Designing a Minibinder Against a Type 1 Pili Tip Component

A leucine projects from a helix of the target, a type 1 pili tip component, offering a hydrophobic foothold in a site otherwise rich in charged side chains. The starting design, a minibinder of 73 residues, meets this site mainly with its strands and loops. The structures and binding effects described here, however plausible, are computed predictions and have not been measured.

Target sequence: MTSNLIKNMLADWEQKSTNAKEQVSTSIVLNKADLIKVDALAESYQLPAADLLANLINTALREVEVQIPYVAGTRVIRTEEGDPIYEDIGRTPGYLAAKARLKSGS

Starting binder sequence: GKKLKKIYNIFLEDENGDSDEAFKVLADENGKIYSILKADLKKGPTFEYVKKSKLSKEELKKIEEKVKEKVSQ

Predicted starting complex, target first:
């Protein structure tokens, strides 16, 4: 999974695409070594460094959502063909709630 | 002998990259889907059962594709 997202991103860069959508400017502090890598990639692929950075962040966030594990609690919320489905006590419910709150408060 | 079933977290993105449609999917090792639960954020971060017939064709297809990717890992 992880390598497929990165492979697809690099294929997009070969086609001069970063698929930017709605964007907002913000200030961030980066490790110097990371910024050098971004700038080197931008030069190599002949794309704006800002577009690559935004696309890298988007791709990493998609991978984060892929990788957040379901963690079974003790409360059964549904039984399917004799198989209990437990409440998720991992990070997903809180993450979704925080996203919803932040979208409504902007 | 019992088939191994797991719960998978599935996020669907819209055209803006928003991934607010989140699902928990019970599926076996072959990608057969036994149950789909959809996030309901109006009452808090809960997941509620959804019949396949209540999902759009596009939504169901995307869920099936993502489940198959996850079971093949």

That leucine is target L96, and binder F11, A22, L41 and F47 gather around it. Elsewhere, binder I7, L26 and L37 lie against target I85, near the target's acidic E80 and D83, while a polar binder loop reaches target R62, E65, K99 and K103. Each variant is made from the current lead and compared with it, beginning with the starting design.

1. F11N and A39K alter the binder's first and third strands. F11 rests against target E65, Y95 and L96, whereas A39 only grazes L96. Relative to the current lead, predicted binding deteriorates sharply, and the pair is dropped. The variant has no reliable bound arrangement. Replacing an aromatic ring with a small polar amide probably removes important hydrophobic packing, although the added lysine may also contribute.

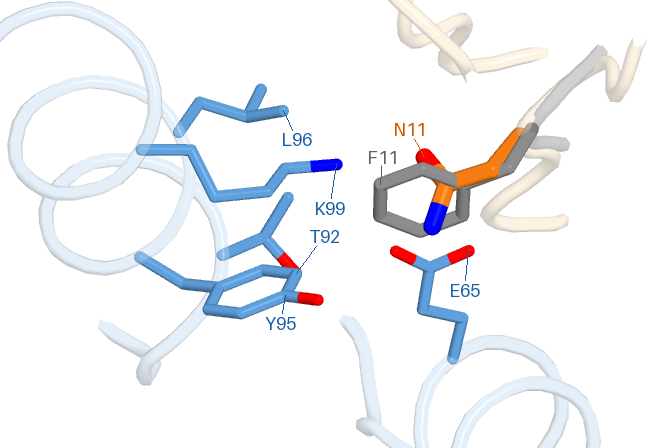
F11N is overlaid on the lead's pose, with the old side chain in gray, the new one in orange, and target E65, T92, Y95, L96 and K99 in blue. Here and below, any dashes link polar atoms that lie close in one sampled model; only those that persist from model to model count as bonds in the text.

2. L4P places proline at a binder loop position that has no lasting contact with the target. In the model, it renders the binder about as sticky as before, so the current lead stays. The proline also makes no lasting contact, which may explain the tolerance. Elsewhere, the backbone of binder E15 gains a hydrogen bond to target K21, without evident benefit.

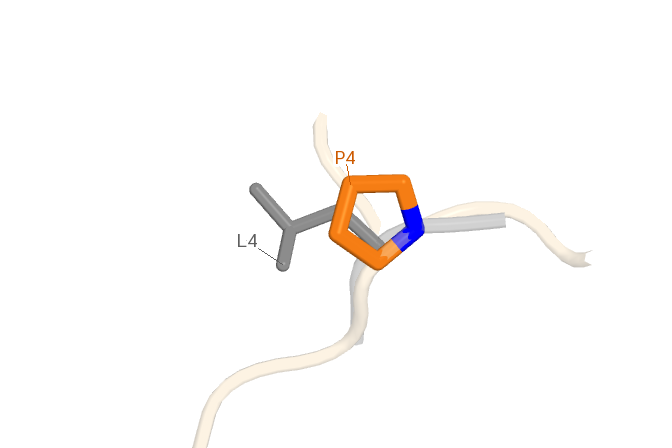
L4P is shown with no target residue near enough to draw.

3. E15D shortens an acidic binder loop residue that only brushes target K21. Its computed effect on binding is neutral, and it is not kept. D15 forms a backbone hydrogen bond to K21. As in the preceding variant, this bond appears to add little, perhaps because water serves equally well as a partner.

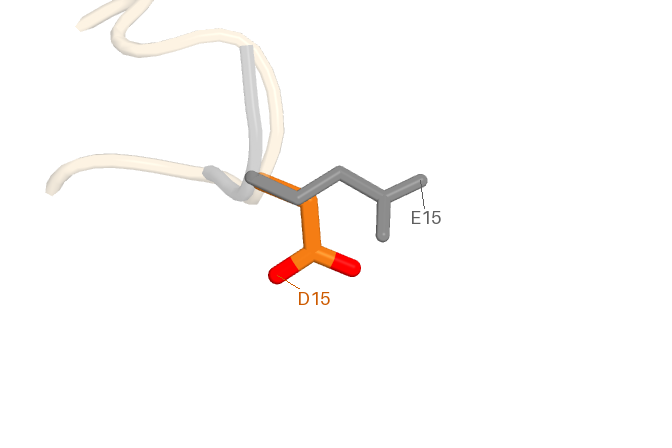
E15D appears with no target residue within drawing range.

4. K24Q and P45L are made together. Binder K24, on the second strand, lies against target Y70 and D88 and forms a salt bridge with the latter; binder P45, in a loop, touches target P93 and A97. In silico, affinity is on par with the current lead, which is retained. Q24 keeps Y70 but loses the salt bridge, and L45 touches P93 and L96 but leaves A97. Binder N9 trades its hydrogen bond to the target I68 backbone for one to D88, and binder F11 reaches target T92. Gains and losses may cancel, or both substitutions may matter little.

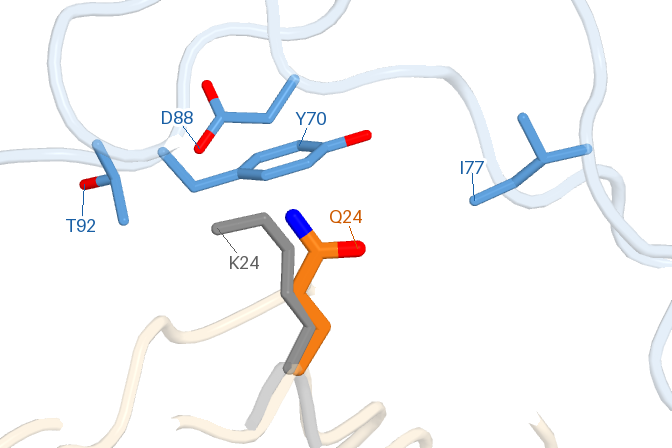
K24Q is shown with target Y70, I77, D88 and T92.

5. I7A trims a residue on the binder's first strand that contacts target Y70 and I85, while N16Y enlarges a loop residue that scarcely reaches target K21. Predicted binding deteriorates, and neither is carried forward. No dependable pose emerges. Alanine is probably too short to supply the nonpolar packing of isoleucine, but an effect of the new tyrosine cannot be excluded.

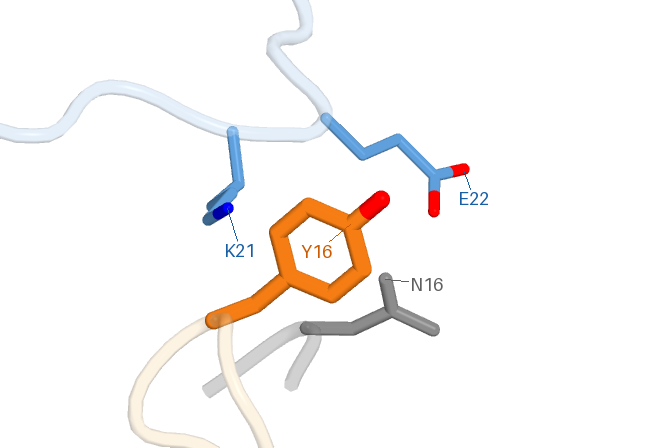
N16Y is overlaid on the lead's pose beside target K21 and E22.

6. P45V replaces the binder loop proline that touches target P93 and A97. In the model, it renders the binder much stickier toward the target, and this variant becomes the current lead. V45 keeps both contacts and adds target L96. A compact, branched hydrophobic side chain seems to fit this stretch of helix well. The longer leucine, tried alongside K24Q, reaches L96 but gives up A97.

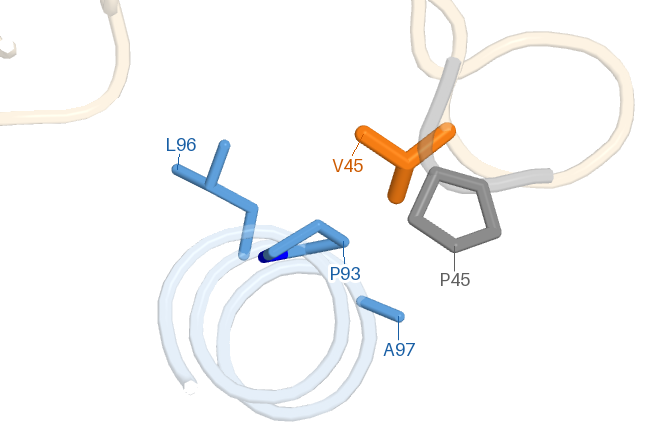
P45V is shown with target P93, L96 and A97.

7. L26K puts a positive charge on the binder's second strand, where leucine leans on target E80. The computed verdict is strongly unfavorable, and leucine stays. The variant cannot be placed on the target with confidence. Lysine might seem a natural partner for glutamate, but the leucine probably supplies nonpolar packing that a flexible, charged side chain cannot replace.

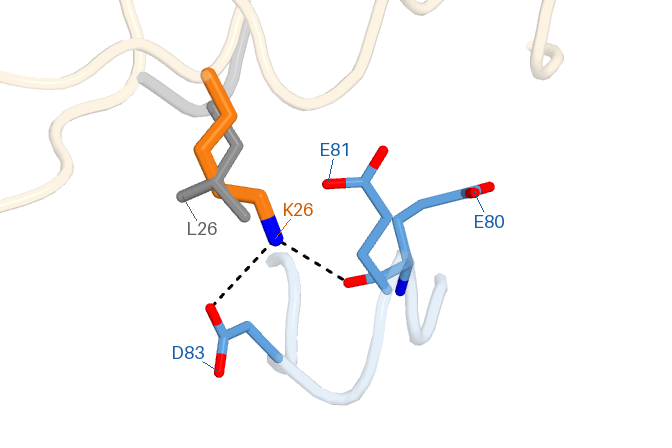
L26K is shown with target E80, E81 and D83.

8. S19T is combined with L26K. Binder S19, in a loop, hydrogen bonds to target E65 and K99, also engaging K99 through its backbone, and binder L26 contacts target E80. In silico, affinity declines steeply relative to the current lead, and the pair is discarded. There is no trustworthy complex to inspect. Since L26K alone causes a large predicted loss, this result says little about threonine.

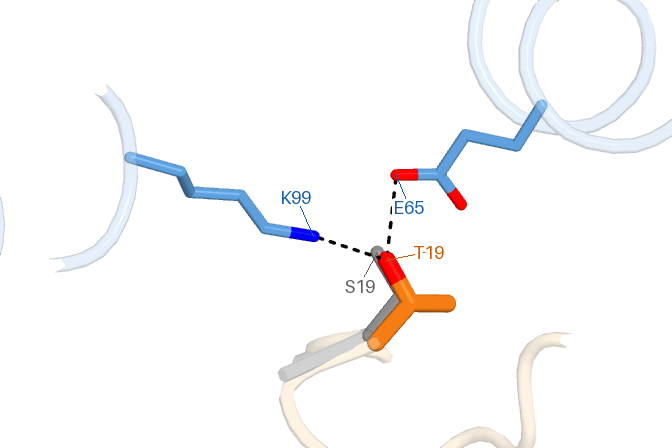
S19T is shown with target E65 and K99.

9. E13Y replaces a binder loop glutamate that lies along target R62 and forms a salt bridge with it. Predicted binding deteriorates, so glutamate is retained. Y13 presses against target R62 and E65 and hydrogen bonds to E65 and the R62 backbone, while binder N16 gains contact with target K21. However, the R62 salt bridge disappears, and target K103 loses both its salt bridge with binder D18 and its packing with binder D20. The lost charge pairs are apparently worth more than the new contacts.

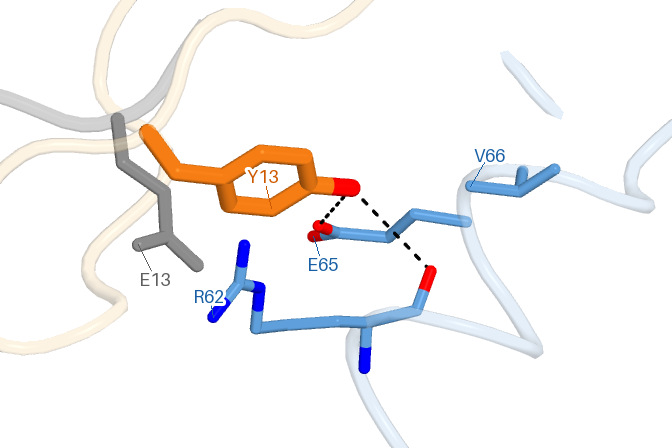
E13Y is shown with target R62, E65 and V66.

10. S19Y introduces an aromatic ring where the binder's serine hydrogen bonds to target E65 and K99. In the model, it renders the binder far less sticky, and it is set aside. No convincing binding mode remains. Tyrosine retains a hydroxyl group but holds it much farther from the backbone, so it probably cannot make the same bonds without displacing the loop.

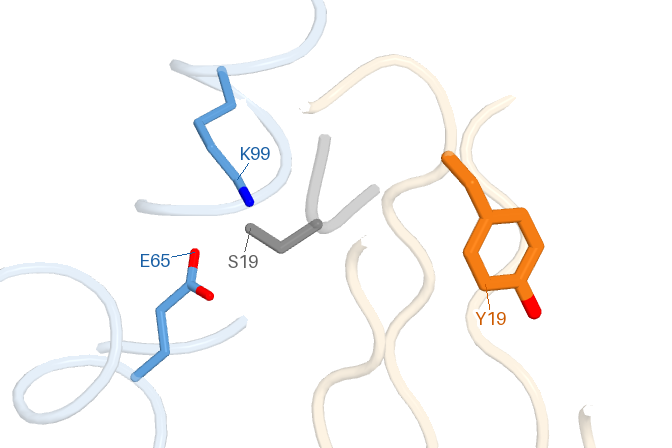
S19Y is overlaid on the lead's pose beside target E65 and K99.

11. L26K is paired with I36Y. Binder L26 touches target E80, while I36, on the third strand, has no persistent target contact. The computed effect is strongly unfavorable, and the current lead stands. The bound arrangement is again uncertain. L26K is enough to account for the loss; I36Y does not rescue it, and its own effect is unknown.

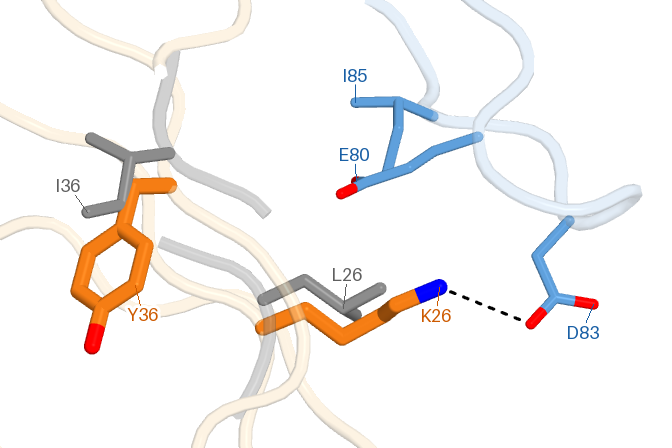
L26K and I36Y are shown with target E80, D83 and I85.

12. A22I and Q73S alter the binder's second strand and its C terminus. A22 sits against target L96, and Q73 touches target M1 and hydrogen bonds to the backbone of target T2. In silico, affinity falls far below that of the current lead, and both are dropped. No reliable pose is found. Isoleucine may crowd L96 where only a methyl group fits, though the two substitutions are not tested separately.

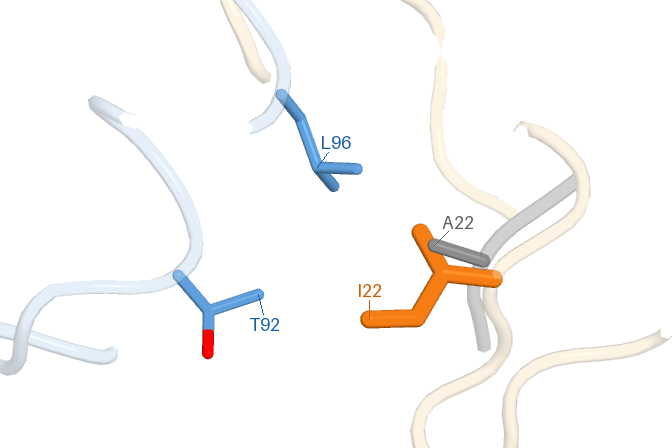
A22I is shown with target T92 and L96.

13. K5E reverses the charge of a residue on the binder's first strand that contacts target D83 and forms a salt bridge with it. Predicted binding deteriorates sharply, and lysine is kept. The model yields no credible complex. The likely cause is electrostatic, since glutamate turns attraction into repulsion beside an acidic target strand.

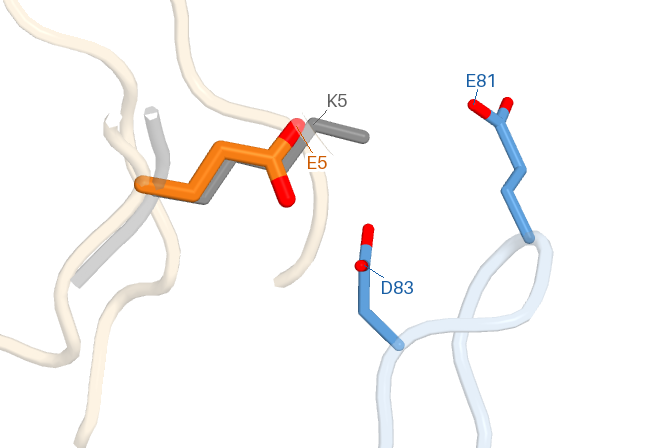
K5E is overlaid on the lead's pose beside target E81 and D83.

14. K2R and Q73M modify opposite ends of the binder. In the current lead, K2 forms a salt bridge with target D83, and Q73 engages target M1 and the T2 backbone. The modelled binder is no more or less sticky, so neither is adopted. R2 has no stable target contact, while M73 touches target M1 and V66 but lacks the hydrogen bond. Binder N9 gains packing with target T92, and binder S35 a hydrogen bond to target E80. The terminal polar contacts seem dispensable or readily offset.

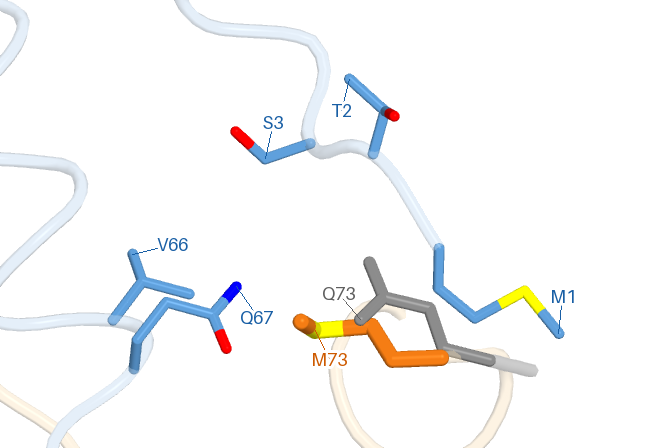
Q73M is shown with target M1, T2, S3, V66 and Q67.

15. S19L and L37I replace the binder serine that bonds to target E65 and K99 and a third-strand leucine that rests on target I85. The computed verdict is strongly unfavorable, and the pair is rejected. Its position on the target is unresolved. Leucine at position 19 adds bulk and has no hydroxyl, which plausibly disrupts the polar contacts, but L37I may share responsibility.

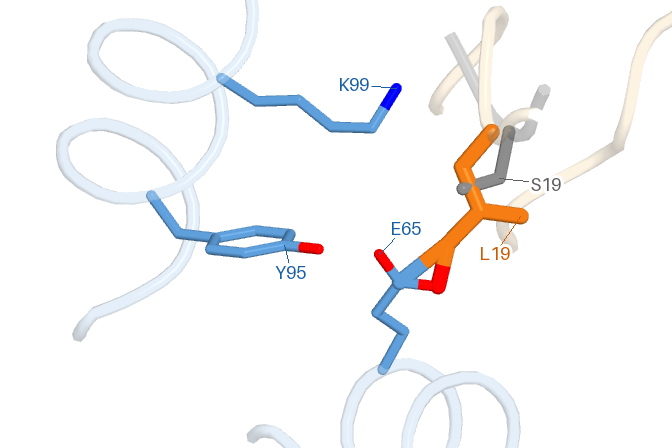
S19L is shown with target E65, Y95 and K99.

16. S19T is combined with K24D. Binder S19 hydrogen bonds to target E65 and K99, and binder K24 lies against target Y70 and D88, pairing its charge with D88. In silico, affinity improves, and the variant becomes the current lead. T19 preserves the serine's hydrogen bonds and adds packing against E65. D24 still touches Y70 and D88, although it now places like charges close together. Binder F11 gains target I68 and T92, and binder N9 settles against T92 while losing its bond to the I68 backbone; binder D20 loses packing with target K103. The added packing may outweigh the lost salt bridge, but neither substitution can be credited alone.

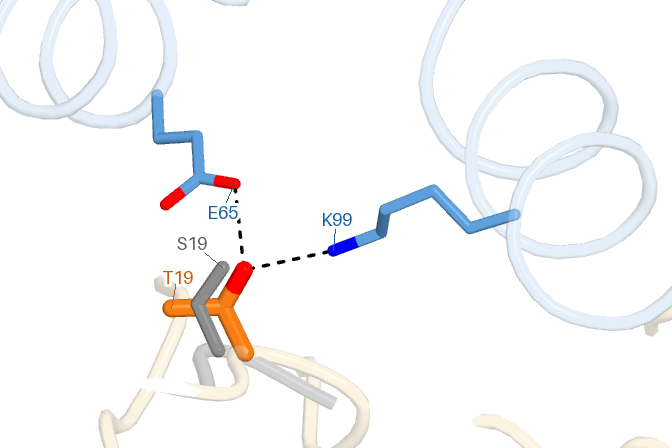
S19T is drawn beside target E65 and K99.

17. L37I, on its own, moves the branch point of a binder side chain that lies against target I77 and I85. Relative to the current lead, predicted binding deteriorates, and leucine is retained. I37 touches the same residues, and binder F47 gains contact with target P93, so the contacts do not explain the decline.

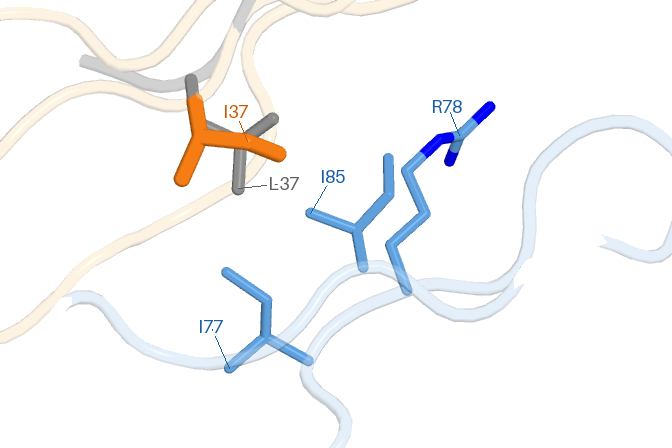
L37I is shown with target I77, R78 and I85.

The best design overall is variant 16, which carries S19T, K24D and P45V. Its interface is modelled with confidence, and its predicted binding is far better than that of the starting design.

Final binder sequence: GKKLKKIYNIFLEDENGDTDEAFDVLADENGKIYSILKADLKKGVTFEYVKKSKLSKEELKKIEEKVKEKVSQ

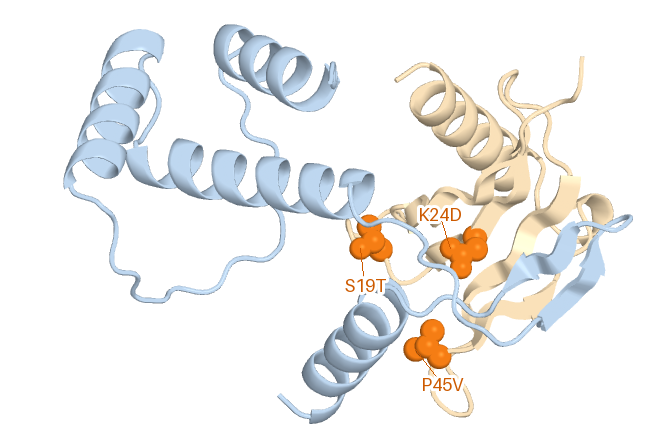
The whole final complex shows the target in pale blue, the binder in pale orange, and the side chains changed by S19T, K24D and P45V as orange spheres.

Against this target, the predictions favor closely fitted hydrophobic side chains around target L96: an aromatic ring at binder position 11, probably a small residue at 22, and, most clearly, valine at 45. Along the target's strands they favor binder L26, L37 and probably I7. The evidence for positions 7, 11 and 22 comes only from paired substitutions.

Among polar contacts, the predictions favor binder K5 opposite target D83, binder E13 opposite target R62, and a small hydroxyl-bearing residue at 19 to bond with target E65 and K99. The best design also keeps binder D18 and D20 paired with target K103, whereas the salt bridge from position 24 appears unnecessary. The changes to avoid are a negative charge at 5, tyrosine at 13, bulk at 19, lysine at 26 and even the conservative isoleucine at 37.